Designing an antibody Fv against a MoaD/ThiS family protein

The surface this antibody covers takes in an alanine-rich helix, a short stretch of strand and several loops bearing charged side chains. It belongs to a MoaD/ThiS family protein from Sphingomonadales. Every verdict on binding comes from a prediction of the interface, so structures and outcomes alike are computed, not measured.

Target: MTDGKEARLQIELCGRLADPCGRVVEIAVPDAGLSVTAMLAALEQTHPALRQPLARGRIRACINEVVAPRDAWVAPGDLVALFPPVSGG

Starting antibody: VH: QVQLVQSGAEVKKPGASVKVSCKASGYIFTDSIMHWVRQAPGQGLEWVGWILISFPLTFYAQKFRGRVTMTRDTSISTAYMELSRLRSDDTAVYYCARSPIEPRRLFLFMDPWGRGTLVTVSS VL: QAVLTQPPSVSGAPGQRVTISCTGSSSNFDDEISFHWYQQLPGTAPKLLIYENNKRPSGVPDRFSGSKSGTSASLAITGLQAEDEADYYCQSLDSVLNEFVFGGGTQLTVL

Co-folded model of the target and the binder:
Amino acid sequence: MTDGKEARLQIELCGRLADPCGRVVEIAVPDAGLSVTAMLAALEQTHPALRQPLARGRIRACINEVVAPRDAWVAPGDLVALFPPVSGG
Amino acid sequence: QVQLVQSGAEVKKPGASVKVSCKASGYIFTDSIMHWVRQAPGQGLEWVGWILISFPLTFYAQKFRGRVTMTRDTSISTAYMELSRLRSDDTAVYYCARSPIEPRRLFLFMDPWGRGTLVTVSS
Amino acid sequence: QAVLTQPPSVSGAPGQRVTISCTGSSSNFDDEISFHWYQQLPGTAPKLLIYENNKRPSGVPDRFSGSKSGTSASLAITGLQAEDEADYYCQSLDSVLNEFVFGGGTQLTVL
């Protein structure tokens, strides 16, 4: 039995989130997927330069072009984009 | 019956480290997240962090980053939490608690909980 | 730092209804957040009481109920019994820090 079968997930980083690591990053994730909350944890662990930007704001996730809550499921192959908060609301 | 059995009480001096264990039974250990939650005497519950067992992946509360390490050994269905550079205000009962994983779903509640491990830090 | 605010204590007589509130700041919690509740009897570990706002695990009587409005949650206990005397904690997820958060706890006294 393989513990932790893994796949790759590509994440688009929009706006200022792209400054530290570029517009697209890739992380290792379970091949069955994971929640948005766990995806964010994996992202900051593999890309530590994103820790402060992710912690500072109300980052929004879009999964397949739909805004997703933190308990939503993300699967490998999904289109994932993260957006920083915008001023002026 | 799902059970989490924790290691026994520990007494430590300031500056030392402690490693608490949590042995799981009655479910598929790798289909879970294990949380660690502490409770100082007479106080409320404080979340320390979690470990996704299958991967693994850890995530710690900001307050504990740099002092806590969570690990697991899947061959004996046991999770561990190690807290270093102990201070007297680390005196607490440390609980492990499971969040189940089902296909395409991670539950964000904790069920069951271990009975807790008292860690006392005193000079 | 995110806070879930609960009253420190509530009390009621046997047979009465009590409610326990749990309020998160709008700066750290959003309307999509689920709340979970735990009962801690004296000298024991917490036990799951209500999950995902209003669901009861098997074995929890229906006199326990939960509800949510925005970033606030409420636990209601009807038909209050002596064995309900315990500490009650709400729990949710801080959307800014991505951390699990417990409320400060509420001590229920049955008069």
């Amino acid at each position: 039995m393989t513990d932790g079968k893994e796949a790759r997930l590509q994440i688009e980083l929009c706006g200022r989130l792209a400054d530290p690591c570029g517009r697209v990053v890739e992380i290792a994730v379970p091949d069955a997927g994971l929640s948005v909350t766990a995806m964010l944890a994996a992202l900051e662990q593999t890309h530590p330069a994103l820790r402060q930007p992710l912690a500072r704001g109300r980052i929004r996730a879009c999964i397949n072009e739909v805004v997703a809550p933190r308990d939503a499921w993300v699967a490998p192959g999904d289109l994932v984009a993260l957006f920083p908060p915008v001023s002026g609301g | 019956q799902v059970q989490l059995v924790q290691s026994g009480a520990e007494v430590k001096k300031p500056g030392a480290s402690v490693k608490v264990s949590c042995k799981a039974s009655g479910y598929i250990f790798t289909d879970s997240i294990m949380h660690w939650v502490r409770q100082a005497p007479g106080q409320g519950l404080e979340w320390v962090g979690w470990i996704l067992i299958s991967f693994p992946l850890t995530f710690y509360a900001q307050k504990f980053r740099g002092r806590v390490t969570m690990t697991r050994d899947t061959s004996i269905s046991t999770a561990y939490m190690e807290l270093s550079r102990l201070r007297s205000d680390d005196t607490a009962v440390y609980y492990c608690a499971r969040s189940p994983i089902e296909p395409r779903r991670l539950f964000l509640f904790m069920d069951p909980w271990g009975r807790g491990t008292l860690v006392t830090v005193s000079s | 730092q995110a806070v879930l605010t609960q009253p420190p204590s509530v009390s009621g007589a046997p047979g009465q209804r009590v409610t326990i509130s749990c309020t998160g700041s709008s700066s750290n919690f959003d309307d999509e957040i689920s709340f979970h509740w735990y009962q801690q009897l004296p000298g024991t570990a917490p036990k799951l009481l209500i999950y995902e706002n209003n669901k009861r695990p098997s074995g929890v009587p229906d006199r326990f109920s939960g509800s949510k409005s925005g970033t606030s949650a409420s636990l209601a206990i009807t038909g209050l019994q002596a064995e309900d005397e315990a500490d009650y904690y709400c729990q949710s997820l801080d959307s800014v820090l991505n951390e699990f958060v417990f409320g400060g706890g509420t001590q229920l006294t049955v008069l």

Numbering runs sequentially along each chain. Antibody residues are marked VH or VL, and unmarked residues are the target's. Each candidate is built from, and compared with, the best design so far, called the parent sequence.

1. What happens with VH S54L/F55T and VL L93Q/S95E? Predicted binding is greatly reduced. In the parent sequence, VH S54 makes a backbone hydrogen bond with G4, VH F55 covers A28, V29 and P30, and VL L93 and S95 meet R70. The candidate cannot be placed reliably. Losing hydrophobic contact may matter, but no single swap can be blamed.

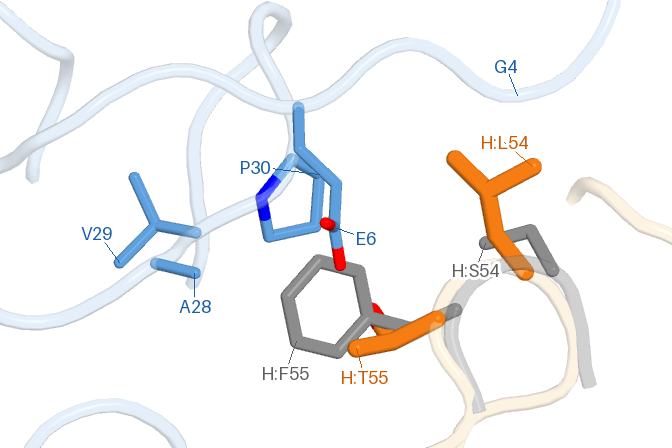
VH S54L/F55T, with old side chains gray, new ones orange, and target residues G4, E6, A28, V29 and P30 blue. Throughout, dashed lines are the polar contacts of just the one model drawn; the text goes by what most predictions agree on, which may be fewer bonds.

2. How about VH F55Y/F59H/R104V with VL N98E? The modelled interaction gets much weaker, and its geometry is uncertain. The swaps reach across the old interface: VH F55 on the strand, VH F59 on A41 and E44, VH R104 on W73, and VL N98 bonded to the T37 backbone. Any could be responsible.

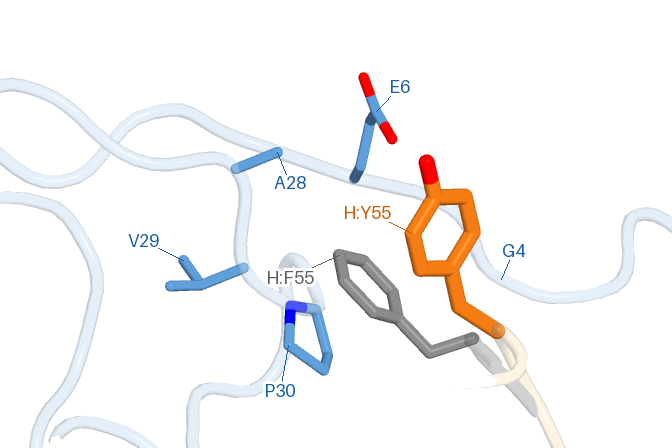
VH F55Y laid onto the parent sequence's pose, near E6, A28, V29 and P30.

3. What do VH L52Q/R105Y/L108F and VL V96L do? Computed binding goes down sharply. VH L52 and R105 only graze the target in the parent sequence, while VH L108 rests on D71 and VL V96 on R58. Larger side chains might crowd those last sites, but there is no dependable structure to check.

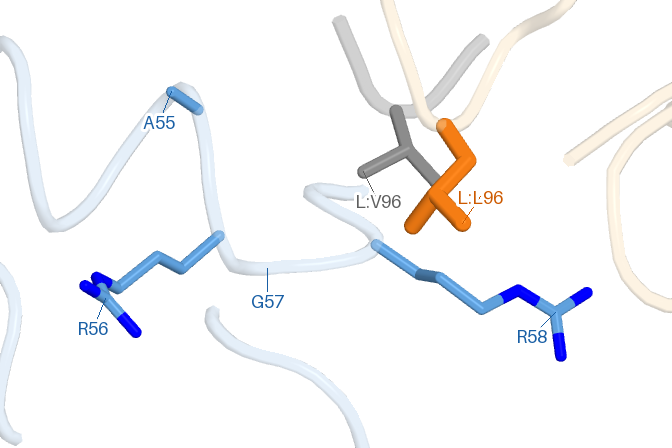
VL V96L beside A55, R56, G57 and R58.

4. Where does VH T30S/F55H lead? This candidate is predicted to bind far worse, with no clear placement. VH T30 only brushes D3 beforehand, so suspicion falls on the more polar histidine replacing phenylalanine over A28, V29 and P30. That remains an inference.

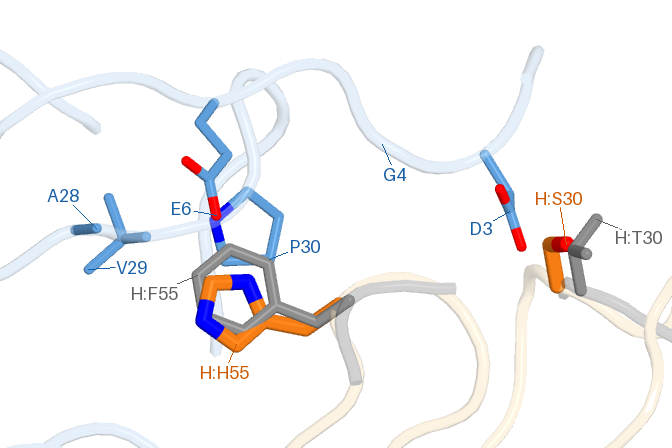
VH T30S/F55H with D3, A28, V29 and P30.

5. And VH S54Y with VL N98L? Predicted binding falls steeply. The original residues hydrogen-bond to the backbone at G4 and T37 respectively. Tyrosine adds bulk and a leucine side chain cannot hydrogen-bond, but the modelled complex is too uncertain to confirm either explanation.

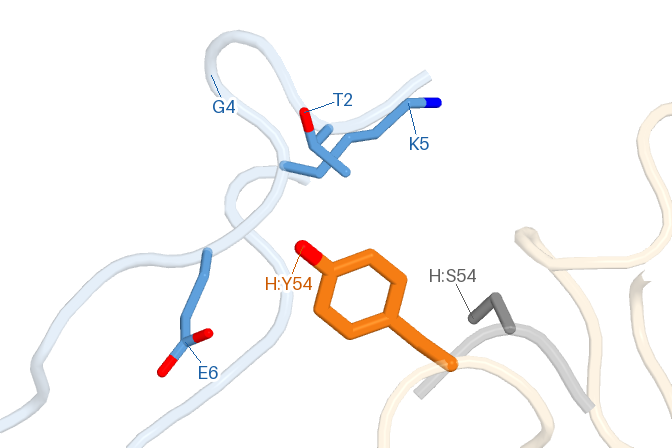
VH S54Y near T2, G4, K5 and E6.

6. What follows from VH P100A/E102R/F109Y and VL S95T? Predicted binding is improved, and this becomes the parent sequence. VL T95 keeps serine's backbone hydrogen bond to R70 and also lies against it, plausibly through its extra methyl group. The VH positions make no lasting contact before or after, but nearby VH L106 gains a backbone bond with D71. The credit cannot be divided.

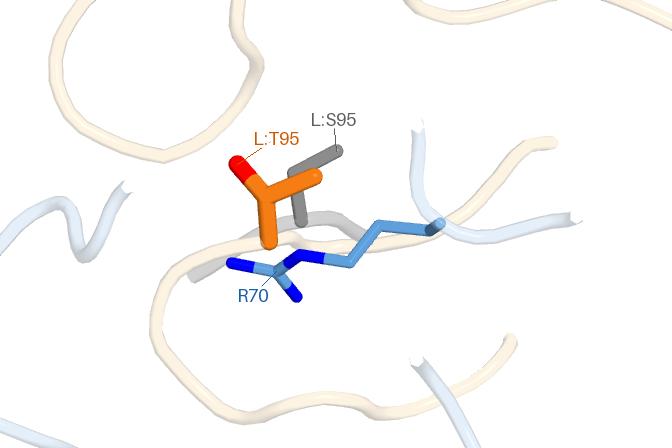
VL S95T next to R70.

7. What does VH F107K do alone? The modelled interaction gets stronger, and the swap is carried forward. Neither side chain touches the target steadily, but VH R105 now settles against D71. The effect looks indirect, perhaps a shift in the CDR-H3 loop or a benefit of positive charge near an acidic patch.

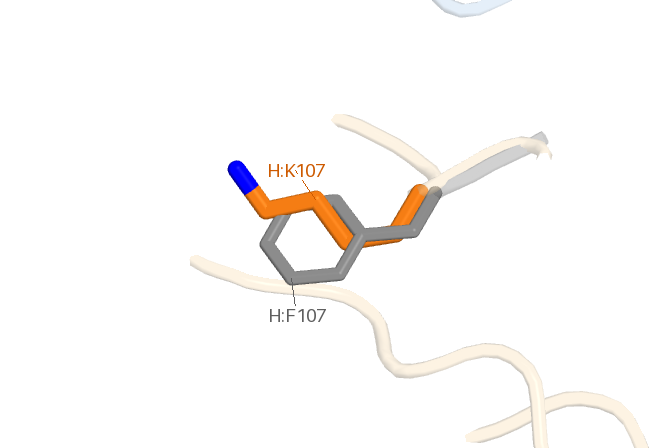
VH F107K, with no target residue close enough to draw.

8. How do VH L108K and VL V96F fare? They score far below the parent sequence in predicted binding. Lysine still lies against D71, and VL position 96, by now resting on A55, extends to R56. However, the backbone bond between VH L106 and D71 disappears, suggesting that a well-seated loop matters more than added contact.

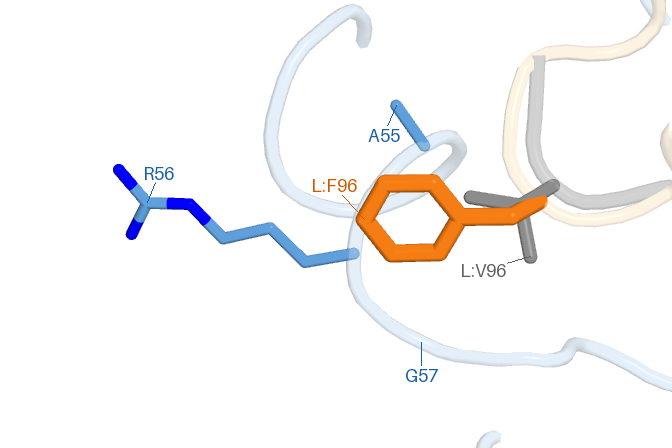
VL V96F alongside A55, R56 and G57.

9. What about VH I33L/P103K? Computed binding goes up, and both swaps join the parent sequence. Neither position holds a steady contact before or after. VH F59 regains a contact with E44 that had lapsed since the start, though the contacts do not explain how.

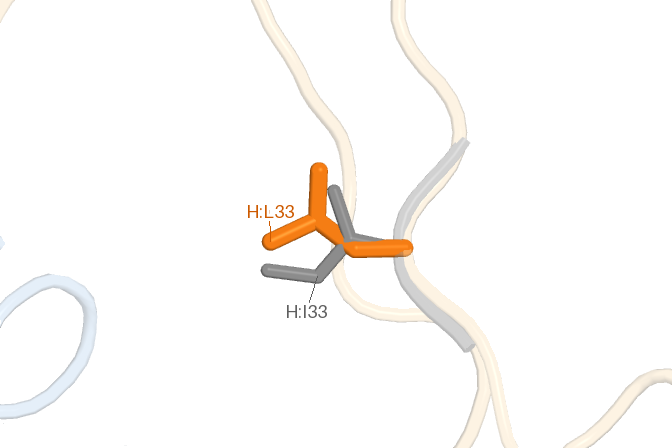
VH I33L, with no target residue within drawing range.

10. What comes of VH F55A/I101M/R105K with VL L97Y? Predicted binding is greatly reduced. VH A55 just grazes P30, where the ring covered E6, A28, V29 and P30. VH K105 loses arginine's salt bridge to D71, and VH F59 leaves E44. VH M101 keeps the W73 contact and VL Y97 sits more firmly on A55, apparently too little compensation.

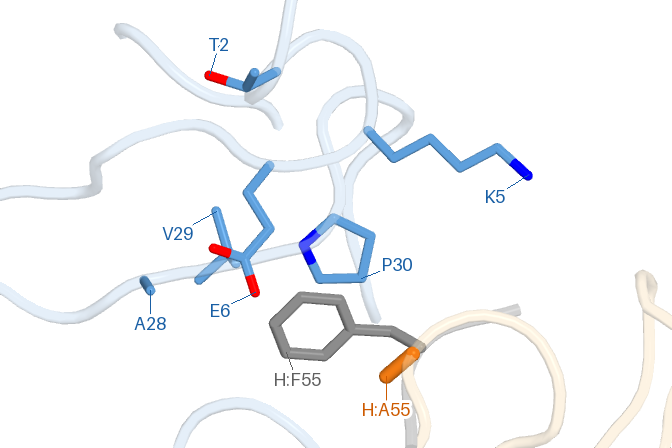
VH F55A facing E6, A28, V29 and P30.

11. Does VH S54N shift the balance? Predicted binding is essentially unchanged, so the parent sequence stays. Serine by now only skims G4 and P30. Asparagine restores the backbone bond with G4 while VH F59 loses E44, and the two effects may cancel.

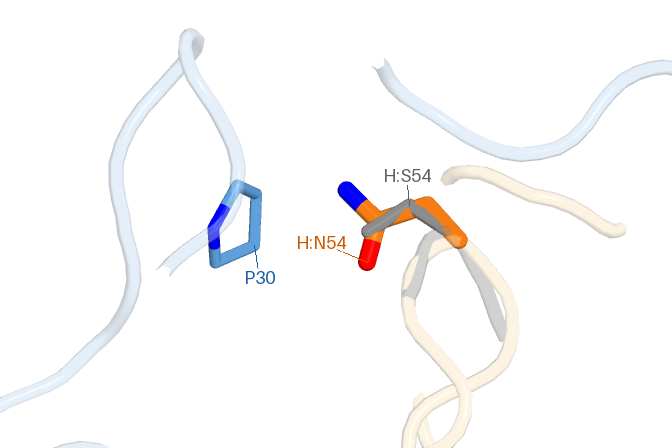
VH S54N near P30.

12. What if aspartates enter, as VH S54D and VL N28D? Computed binding stays about level, and neither is kept. Before and after, the VH position only brushes G4 and P30, and the VL position R58. An opposite charge near arginine does not guarantee a salt bridge.

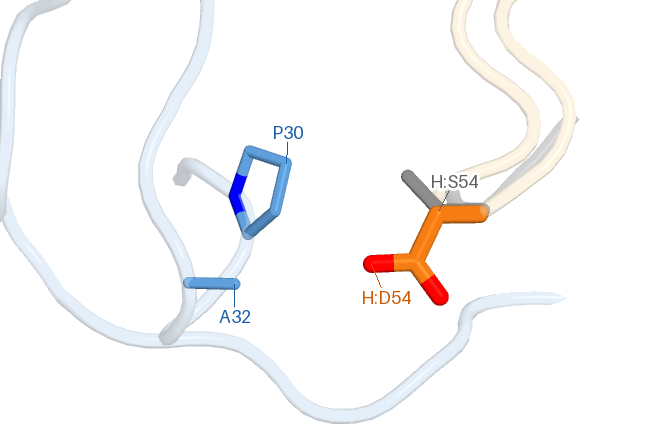
VH S54D with P30 and A32.

13. How does VL F35V compare? It is predicted to bind about as well as the parent sequence and is set aside. Neither residue has a stable target contact. VL D30 gains a salt bridge with R58, which may be worth little if water competes for both charges.

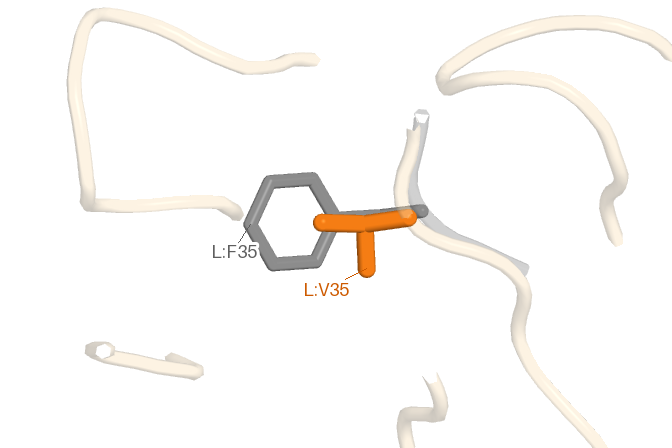
VL F35V, with no target residue near enough to show.

14. What is the effect of VH I28T? The modelled interaction holds about steady, and the parent sequence stands. Neither isoleucine nor the more polar threonine engages the target consistently, which fits the result.

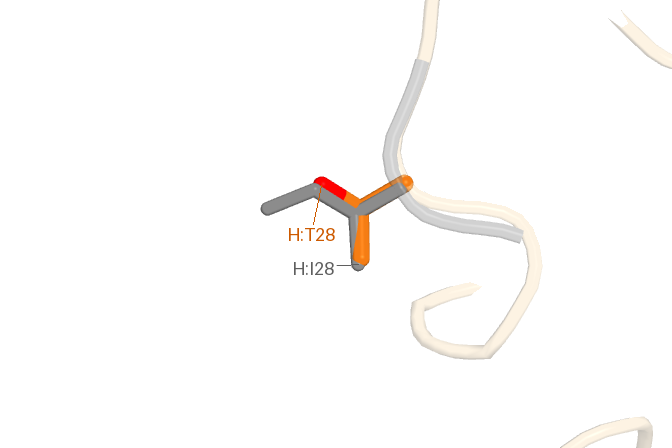
VH I28T, with no target residue in drawing distance.

15. What happens with VH F59N/I101L? The candidate is predicted to bind worse. VH L101 meets W73 as isoleucine did, but VH N59 keeps A41 and loses E44. The missing ring over the helix is the likelier cause, although the swaps are not separated.

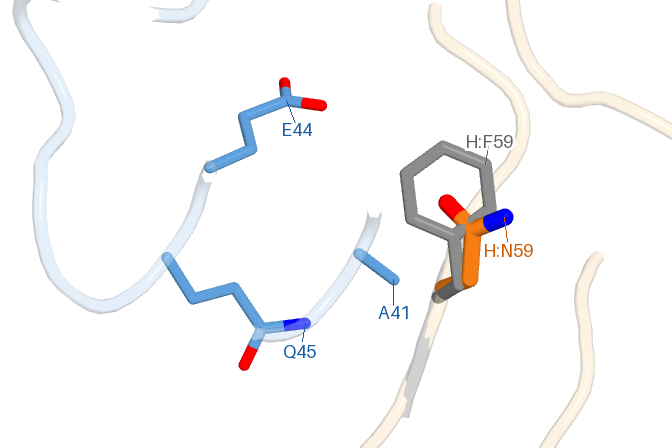
VH F59N beside A41, E44 and Q45.

16. And VL F29D/V96T? Predicted binding is about the same, so neither is retained. VL D29 lies against R58 and forms a salt bridge, but the backbone hydrogen bonds to R58 from VL F29 and S26 vanish. VL position 96 moves from A55 to G57. It looks like an even trade.

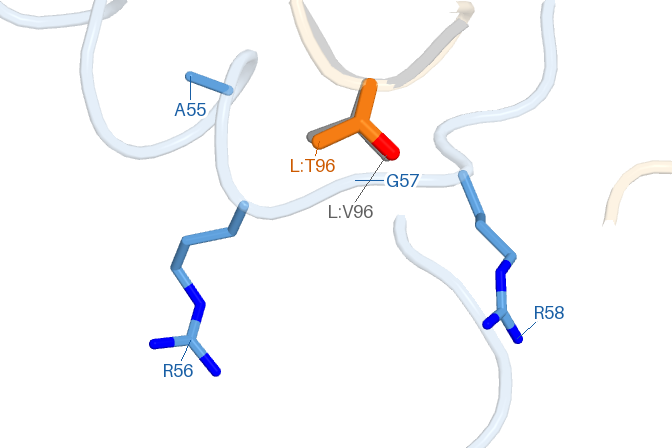
VL V96T near A55, R56, G57 and R58.

17. What does VH P56Y bring? Computed binding hardly moves, and proline stays. A glancing contact with M1 becomes one with T2, while VH F59 slips off E44. The tyrosine ring seems to find little to hold at the target's N-terminus.

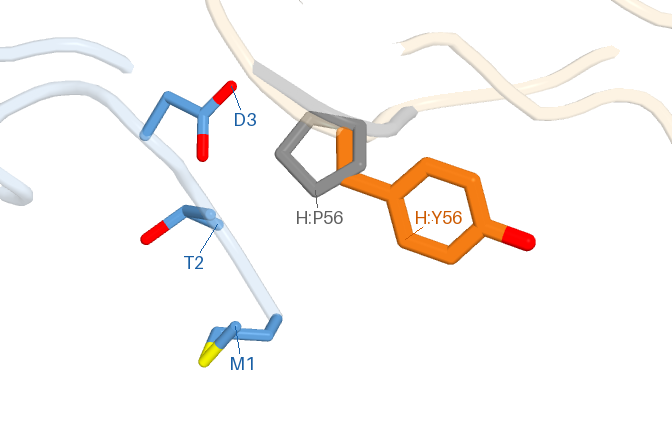
VH P56Y with M1, T2 and D3.

18. How does VH T58N/F59Y turn out? It scores about level with the parent sequence in predicted binding and is not adopted. VH N58 preserves the backbone hydrogen bond to Q45. VH Y59 still covers A41 and E44 and adds a hydrogen bond to E44, suggesting that the ring matters more than the hydroxyl.

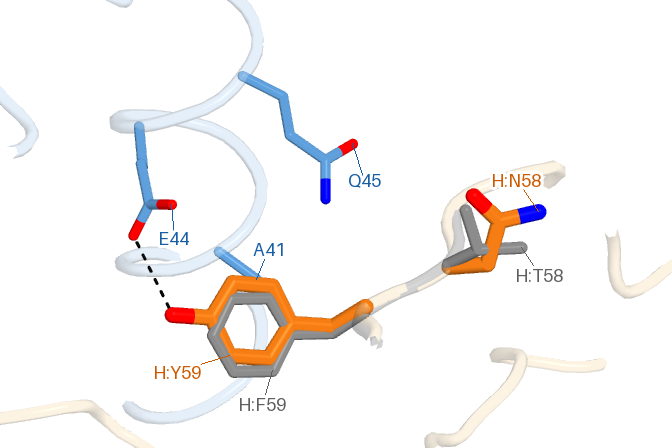
VH T58N/F59Y alongside A41, E44 and Q45.

The best design overall is candidate 9, carrying VH I33L/P100A/E102R/P103K/F107K/F109Y and VL S95T. It is predicted to bind far better than the starting antibody, and its interface is modelled with confidence.

Final antibody: VH: QVQLVQSGAEVKKPGASVKVSCKASGYIFTDSLMHWVRQAPGQGLEWVGWILISFPLTFYAQKFRGRVTMTRDTSISTAYMELSRLRSDDTAVYYCARSAIRKRRLKLYMDPWGRGTLVTVSS VL: QAVLTQPPSVSGAPGQRVTISCTGSSSNFDDEISFHWYQQLPGTAPKLLIYENNKRPSGVPDRFSGSKSGTSASLAITGLQAEDEADYYCQSLDTVLNEFVFGGGTQLTVL

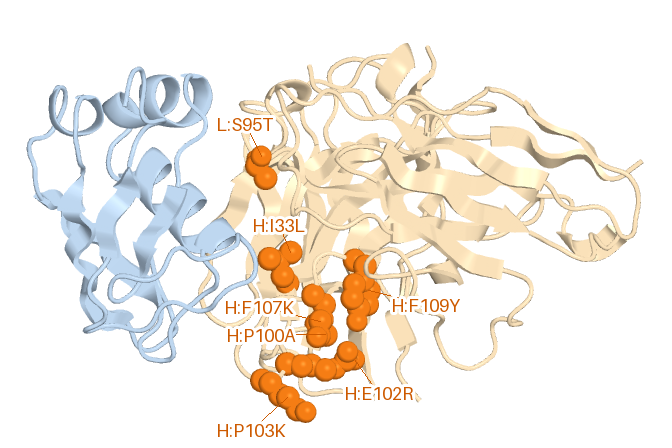
The whole final complex, with the target pale blue, the antibody pale orange and side chains that differ from the start as orange spheres.

So what does this target want? The predictions favor hydrophobic cover for its strand and helix: phenylalanine at VH 55 over A28, V29 and P30, and phenylalanine or tyrosine at VH 59 over A41 and E44. VH W50 and L57 cover neighbouring alanines, and VH R65 and R72 pair with E44 and D3, though none of these is varied.

Around D71 and W73, the favored design has aliphatic side chains at VH 101, 106 and 108, arginines at VH 104 and 105, and a backbone bond from VH L106 to D71. Lysine is preferred to phenylalanine at VH 107, even without steady contact. VL T95 meets R70, the compact VL V96 rests on A55, and VL N98 bonds to the T37 backbone.

The predictions disfavor candidates that replace VH F55 or VL N98, or that loosen the hold on D71, though that evidence always involves several swaps together. Extra salt bridges to R58 bring no clear predicted gain. The modelled gains come with keeping the main contacts and changing mostly the residues around them.